A nanobody against a YafQ family toxin

A tryptophan on one of the target's helices is the landmark of this site, offering a broad ring for hydrophobic contact and an NH that can donate a hydrogen bond. The target is a YafQ family toxin from a type II toxin-antitoxin system of a Synergistaceae bacterium, and the binder is a 112-residue nanobody. All structures and binding effects here are computed by a model, with nothing measured in the lab.

The target sequence: MRSVRQTRQTAAFKRDFKREIKRASRHILKERLWGVVAALTMGSPLDPSYRDHPLGGNWRGHRECHIAPDLLLLYYLSEDALTLVRLGSHAELFGL

The starting nanobody: EVQLVESGGGLVQAGGSLRLSCVASGIGANLDLMAWYRQPPGNERDWVATIIDDFTFYADSVKGRFTVSRDNAKNTLYLQMNSLEPEDTATYYCWDTERAIWGQGTLVTVSS

Structure prediction before any mutation:
Amino acid sequence: MRSVRQTRQTAAFKRDFKREIKRASRHILKERLWGVVAALTMGSPLDPSYRDHPLGGNWRGHRECHIAPDLLLLYYLSEDALTLVRLGSHAELFGL
Amino acid sequence: EVQLVESGGGLVQAGGSLRLSCVASGIGANLDLMAWYRQPPGNERDWVATIIDDFTFYADSVKGRFTVSRDNAKNTLYLQMNSLEPEDTATYYCWDTERAIWGQGTLVTVSS
Repeated sequence: MRSVRQTRQTAAFKRDFKREIKRASRHILKERLWGVVAALTMGSPLDPSYRDHPLGGNWRGHRECHIAPDLLLLYYLSEDALTLVRLGSHAELFGL
Repeated sequence: EVQLVESGGGLVQAGGSLRLSCVASGIGANLDLMAWYRQPPGNERDWVATIIDDFTFYADSVKGRFTVSRDNAKNTLYLQMNSLEPEDTATYYCWDTERAIWGQGTLVTVSS
């Protein structure tokens, strides 16, 4: 049986998720988010359209993927867990 | 320790319906982030649905036919399965995503 990672959420992600699910883009989020999360927990490859890639600098060890063109999921993946770190636009996550 | 026990599986004809239950027990049990997976005969487990707080998410193959819900007073997660197809034949598992705990599974067989 393939191992499925546990999923953890940061406090920031929980706030981000509640904000994003109330926006006009909520349909894209509902359509795609948990499919992406499920794939990551099972170690399955993501469709190239999600542009999943590692981050550098202050975010070393983290990854991002594009749920939509300007809706980013930031996450950290370890052997036994997937941690959902942030969810939002580039401006919201990196804008300072 | 949290334990999960599924029930409600059985044999049903195509087009039929079943409701699966997953009862959570033990200290610290909660249903805030739960999922259903299924394992078709001879295949790996596939994701079916997730519930996080009051929001639900579904795999494309089950959208519009399956509904996940929960009753926190009974510590029970449900999967209502309608319009069943032979391809839905599988052992269904509930999964506590944050605690990495599987139930034992309940078998659903859909005959044509």

Residues are numbered sequentially along each chain, without an antibody numbering scheme. The tryptophan is the target's W34, initially surrounded by the binder's L33, W47, T50, I52 and F57. Nearby, the binder's CDR3 runs beside the target's strand residues Q6 and T7. Each mutant is compared with the incumbent, the best design so far.

The binder's L33, in CDR1, rests against the target's W34. Does L33M make binding tighter, looser or the same? Much looser, the model predicts. Methionine keeps W34 and reaches the target's T7 and Q9, but the binder's T50 loses its hydrogen bond to W34 and its I52 leaves the target's F17. The longer, unbranched chain may unsettle the fit around the ring.

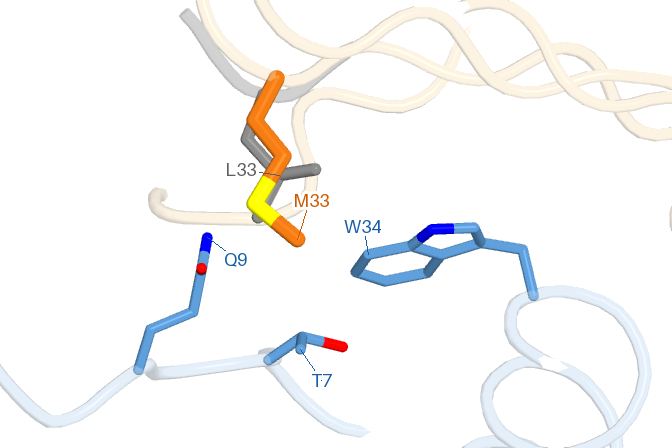
L33M beside the target's T7, Q9 and W34, with the old side chain in gray, the new one in orange and target residues in blue. Throughout, dashed lines are the polar contacts of just the one model drawn; the discussion ignores those that don't recur across predictions.

Would L33N, putting a polar amide where that leucine meets W34, bind any differently from the incumbent? Yes, more weakly in the prediction. Asparagine leaves W34 and only grazes the target's Q9. The same T50 and I52 contacts go, and the binder's T97 no longer nestles against the target's T7. An amide is probably a poor substitute for a greasy surface here.

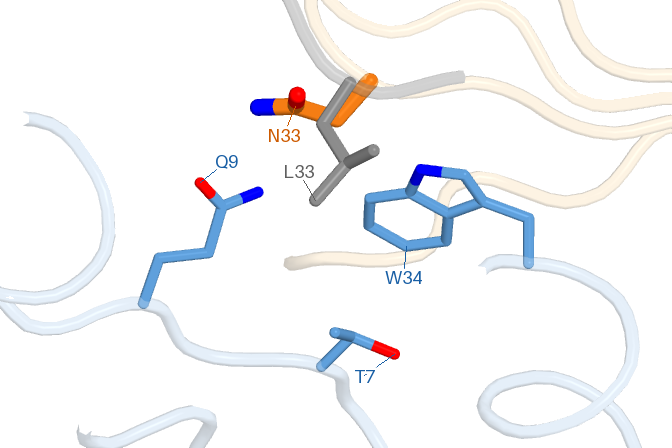
L33N with the target's T7, Q9 and W34.

In CDR3, the binder's A100 touches the target's Q6. What is the best estimate for A100V: does it strengthen, weaken or preserve binding? It weakens it greatly, by this estimate. Valine still touches Q6, while the T50 hydrogen bond to W34 disappears. The added branch may disturb the loop, but the contacts do not explain so large a drop.

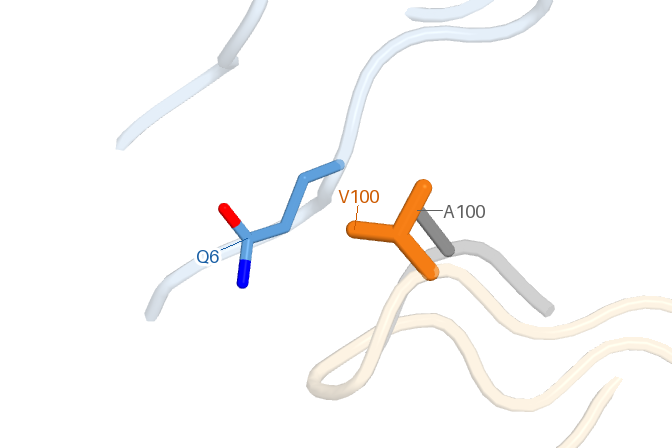
A100V with the target's Q6.

Is binding enhanced by L33A, which trims the binder's leucine beside W34 to a methyl group? No, predicted binding is diminished. Alanine holds no lasting contact with the target, and the T50, I52 and T97 contacts lost with asparagine are lost again. It seems too short to reach the ring.

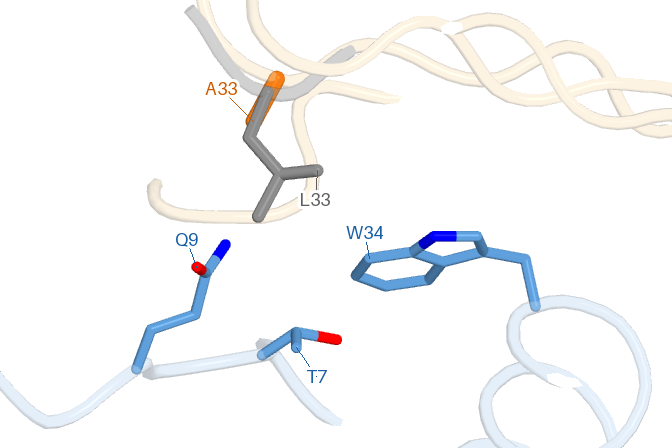
L33A with the target's T7, Q9 and W34.

The binder's F55, in CDR2, lies against the target's helical F17 and I21. What happens to binding with F55V? It likely goes up. Valine keeps both partners and adds the target's K30, while the binder's F57 gains the target's own L33. A compact hydrophobic side chain may let the loop settle closer to the helices. This mutant becomes the incumbent.

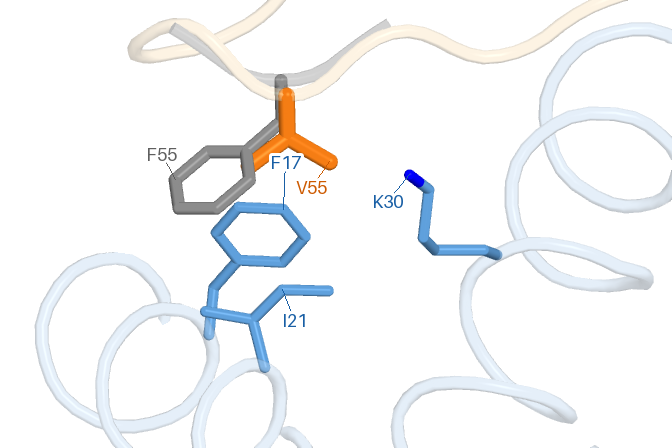
F55V with the target's F17, I21 and K30.

Close by in CDR2, the binder's I52 touches the target's F17 and W34. What is the verdict on I52V: tighter, looser or the same? Tighter, by prediction. Valine, one carbon smaller, keeps W34 and gives up F17. A lost contact does not explain a gain, though trimming may ease crowding where the binder's V55 and F57 already cover F17. The swap is carried forward with F55V.

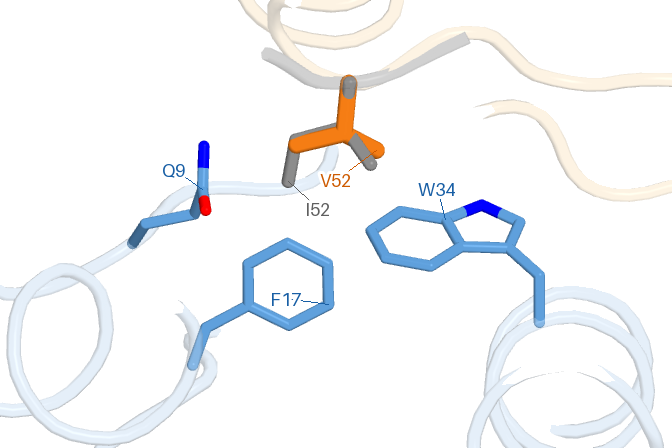
I52V with the target's Q9, F17 and W34.

The binder's T97, in CDR3, leans on the target's T7, and their backbones share a hydrogen bond. Would T97N change how well the nanobody binds? Yes, it is predicted to bind more strongly. Asparagine stays against T7, hydrogen-bonds to that residue's backbone, and uses its own backbone to bond to the target's Q6. A short amide seems well matched to the polar groups along this strand. The incumbent now carries F55V/I52V/T97N.

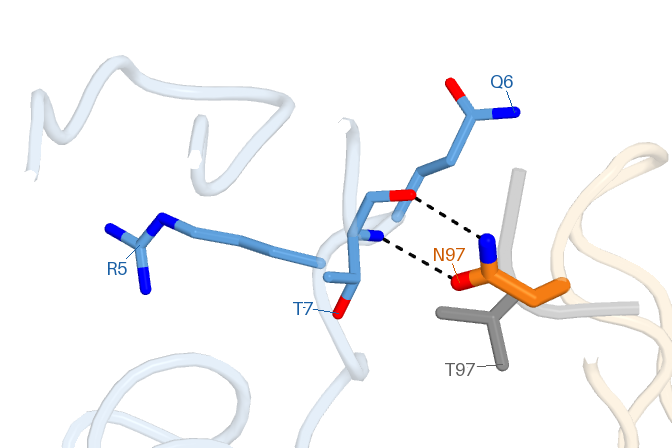
T97N with the target's R5, Q6 and T7.

In this incumbent, the binder's L33 touches the target's T7 as well as W34. Does L33N strengthen, weaken or preserve binding in this setting? It weakens it, by the model's estimate. Asparagine merely brushes the target's T7 and Q9 and again misses W34. No other contacts are lost this time, which points to the leucine's own hydrophobic contact as worth having.

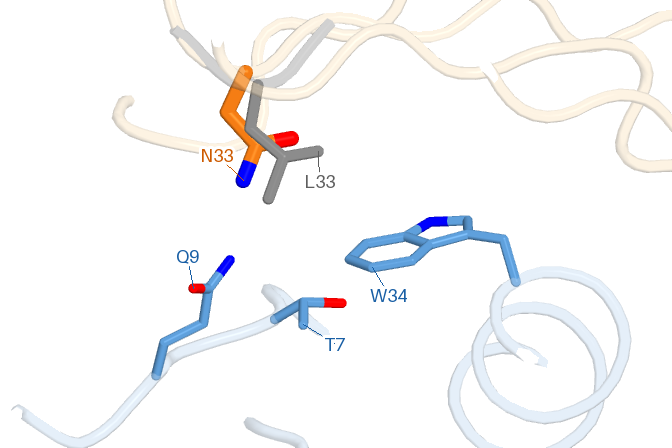
L33N in the F55V/I52V/T97N background, with the target's T7, Q9 and W34.

The binder's T50, in CDR2, still sits against the target's W34, though by now without the hydrogen bond. Is binding enhanced by T50N? No, it is sharply diminished in the prediction. Asparagine stays against W34 and even forms a hydrogen bond to it, so the contacts do not account for the result. Perhaps threonine's small, branched shape matters more than that bond.

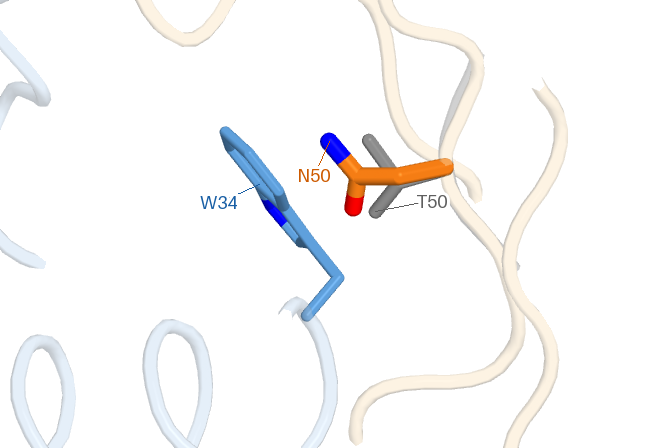
T50N with the target's W34.

The binder's F57, also in CDR2, spans the target's F17, K30, L33 and W34. What happens to binding with F57L? It likely goes down. Leucine keeps only W34, and the nanobody docks differently. Its L33 and W47 come away from W34, and W47 trades the target's G35 for M42. A new salt bridge between the binder's D53 and the target's K30 does not make up the difference. The broad aromatic ring probably helps hold the binder in position.

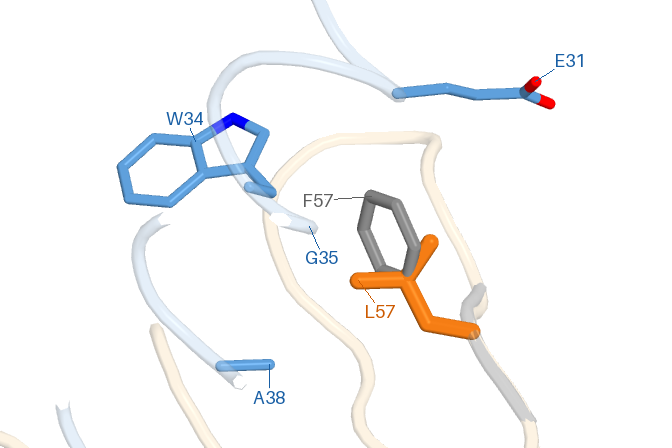
F57L with the target's E31, W34, G35 and A38, the old binder overlaid on the new pose.

L33Y places an aromatic ring where the binder's leucine touches the target's T7 and W34. Tighter, looser or the same? Looser, says the model. Tyrosine keeps both partners and adds a hydrogen bond to W34, but the binder's framework Y37 loses the target's M42. The extra bulk may nudge the framework away from the helix.

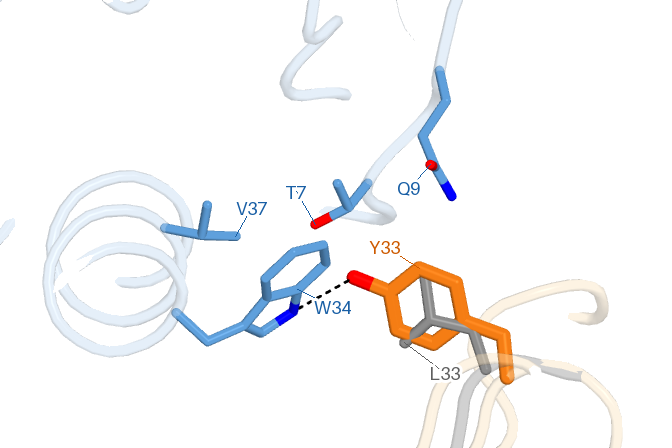
L33Y with the target's T7, Q9, W34 and V37.

The binder's N97 hydrogen-bonds to the target's Q6 and T7 and rests against T7. Would N97Q, longer by one methylene, bind any differently? Yes, far more weakly in the prediction. Glutamine still touches T7 and bonds to it through both backbone and side chain, but the Q6 bond goes. So does a hydrogen bond the incumbent makes from its framework K63 to the backbone of the target's E31. The binder's V52, W95 and A100 gain contact with the target's F17, R5 and Q6 respectively, without compensating. The amide's exact reach appears to matter.

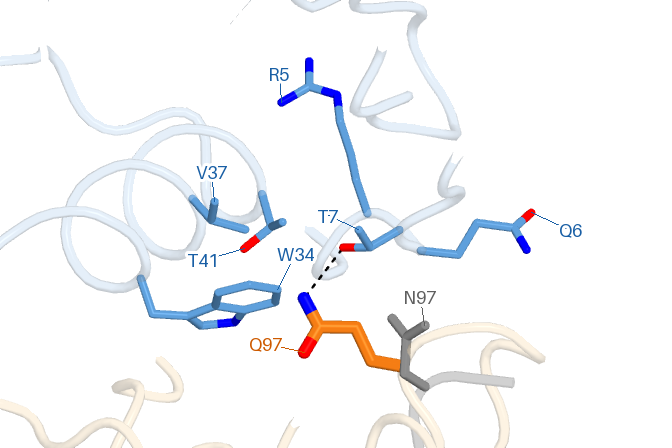
N97Q with the target's R5, Q6, T7, W34, V37 and T41.

With the binder's L33 touching both T7 and W34 on the target, does L33A strengthen, weaken or preserve binding in the present incumbent? It weakens it severely, by this estimate. The model cannot place this mutant on the target with confidence, so there are no dependable contacts to read. The result is consistent with a need for hydrophobic bulk here.

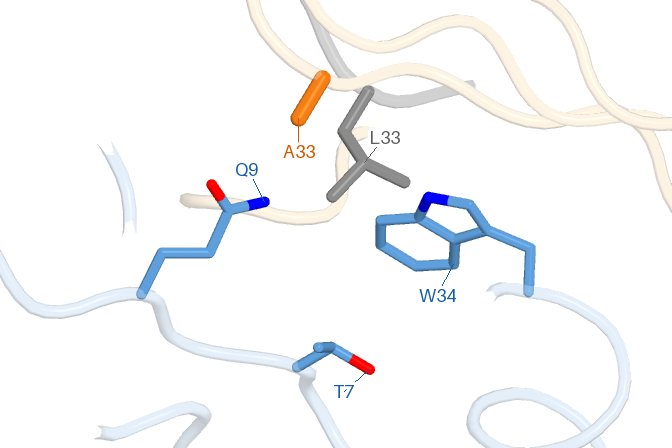
L33A in the F55V/I52V/T97N background, with the target's T7, Q9 and W34.

T50W puts a large ring in place of the binder's threonine beside the target's W34. Is binding enhanced? No, computed binding is diminished. The new tryptophan touches W34, but the binder's L33 loses that residue and its Y37 loses the target's M42. The ring probably claims its space at the expense of other contacts.

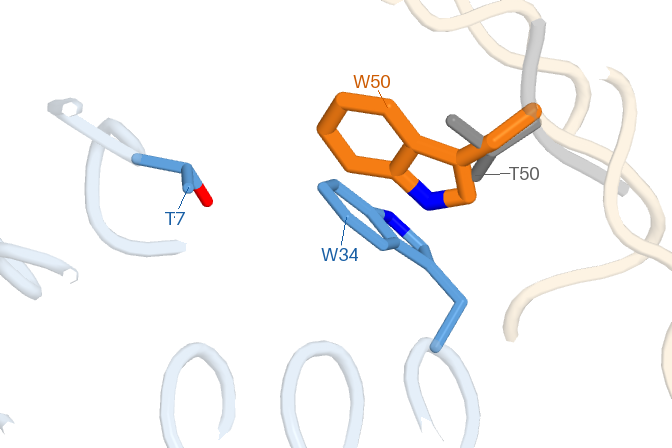
T50W with the target's T7 and W34.

What happens to binding with L33I, which moves the branch of the binder side chain touching the target's T7 and W34? It likely stays put. Isoleucine keeps both partners, suggesting that a branched hydrophobe of this size is what fits. With no clear gain, the incumbent keeps leucine.

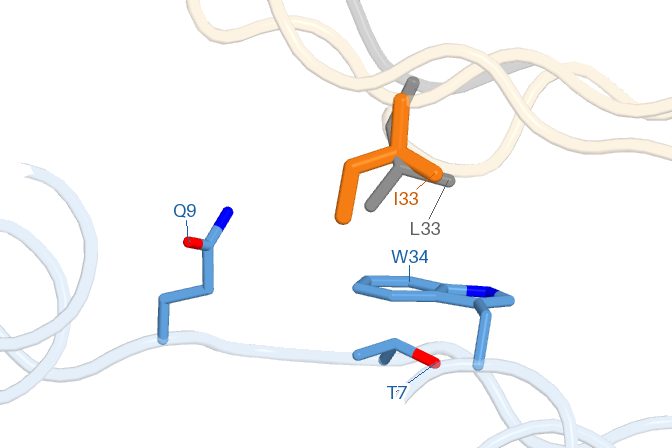
L33I with the target's T7, Q9 and W34.

T50I replaces the hydroxyl of the binder's threonine, next to the target's W34, with an ethyl group. Is the verdict tighter, looser or the same? Much looser, by prediction. Isoleucine leaves W34 for the target's A38 and M42, and the binder's K63 loses its bond to the target's E31. Branching alone is apparently not enough. Every replacement tried here is larger than threonine, so limited room is a plausible common cause.

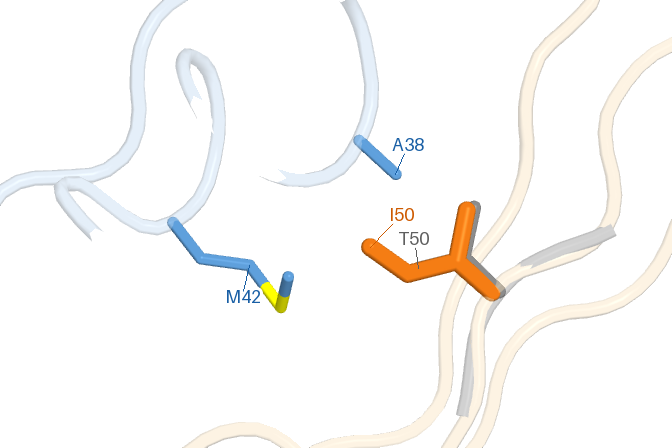
T50I with the target's A38 and M42, the old binder overlaid on the new pose.

The best design overall is F55V/I52V/T97N, which is predicted to bind far better than the starting nanobody and has a confidently modelled interface.

Its sequence: EVQLVESGGGLVQAGGSLRLSCVASGIGANLDLMAWYRQPPGNERDWVATIVDDVTFYADSVKGRFTVSRDNAKNTLYLQMNSLEPEDTATYYCWDNERAIWGQGTLVTVSS

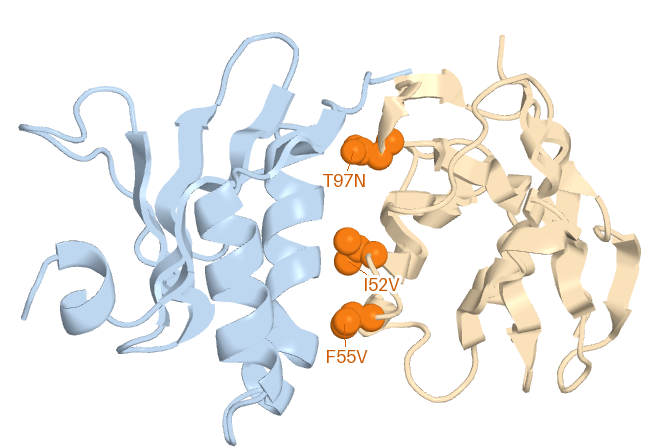
The final complex, with the target in pale blue, the binder in pale orange and the side chains that differ from the start as orange spheres.

The predictions favor a close, mostly hydrophobic collar around the target's W34. On the binder, that means leucine or isoleucine at 33, a small threonine at 50, valine at 52 and phenylalanine at 57. Valine at 55 suits the patch formed by the target's F17, I21 and K30. Along the target's Q6 and T7, the model prefers asparagine at binder position 97, with alanine kept at 100. The binder's Y37, R45, W47, K63, W95, E98 and W102 also contact the target, but were never swapped, so their preferences are unknown.

The predictions argue against changing the size or greasy character of binder position 33, enlarging 50 or 100, removing the ring at 57, and lengthening the amide at 97. They also caution against chasing polar bonds for their own sake, since new hydrogen bonds to the target's W34 and a salt bridge to its K30 all come with weaker predicted binding. On this surface, the modelled gains come from side chains whose size and reach appear to match the space available.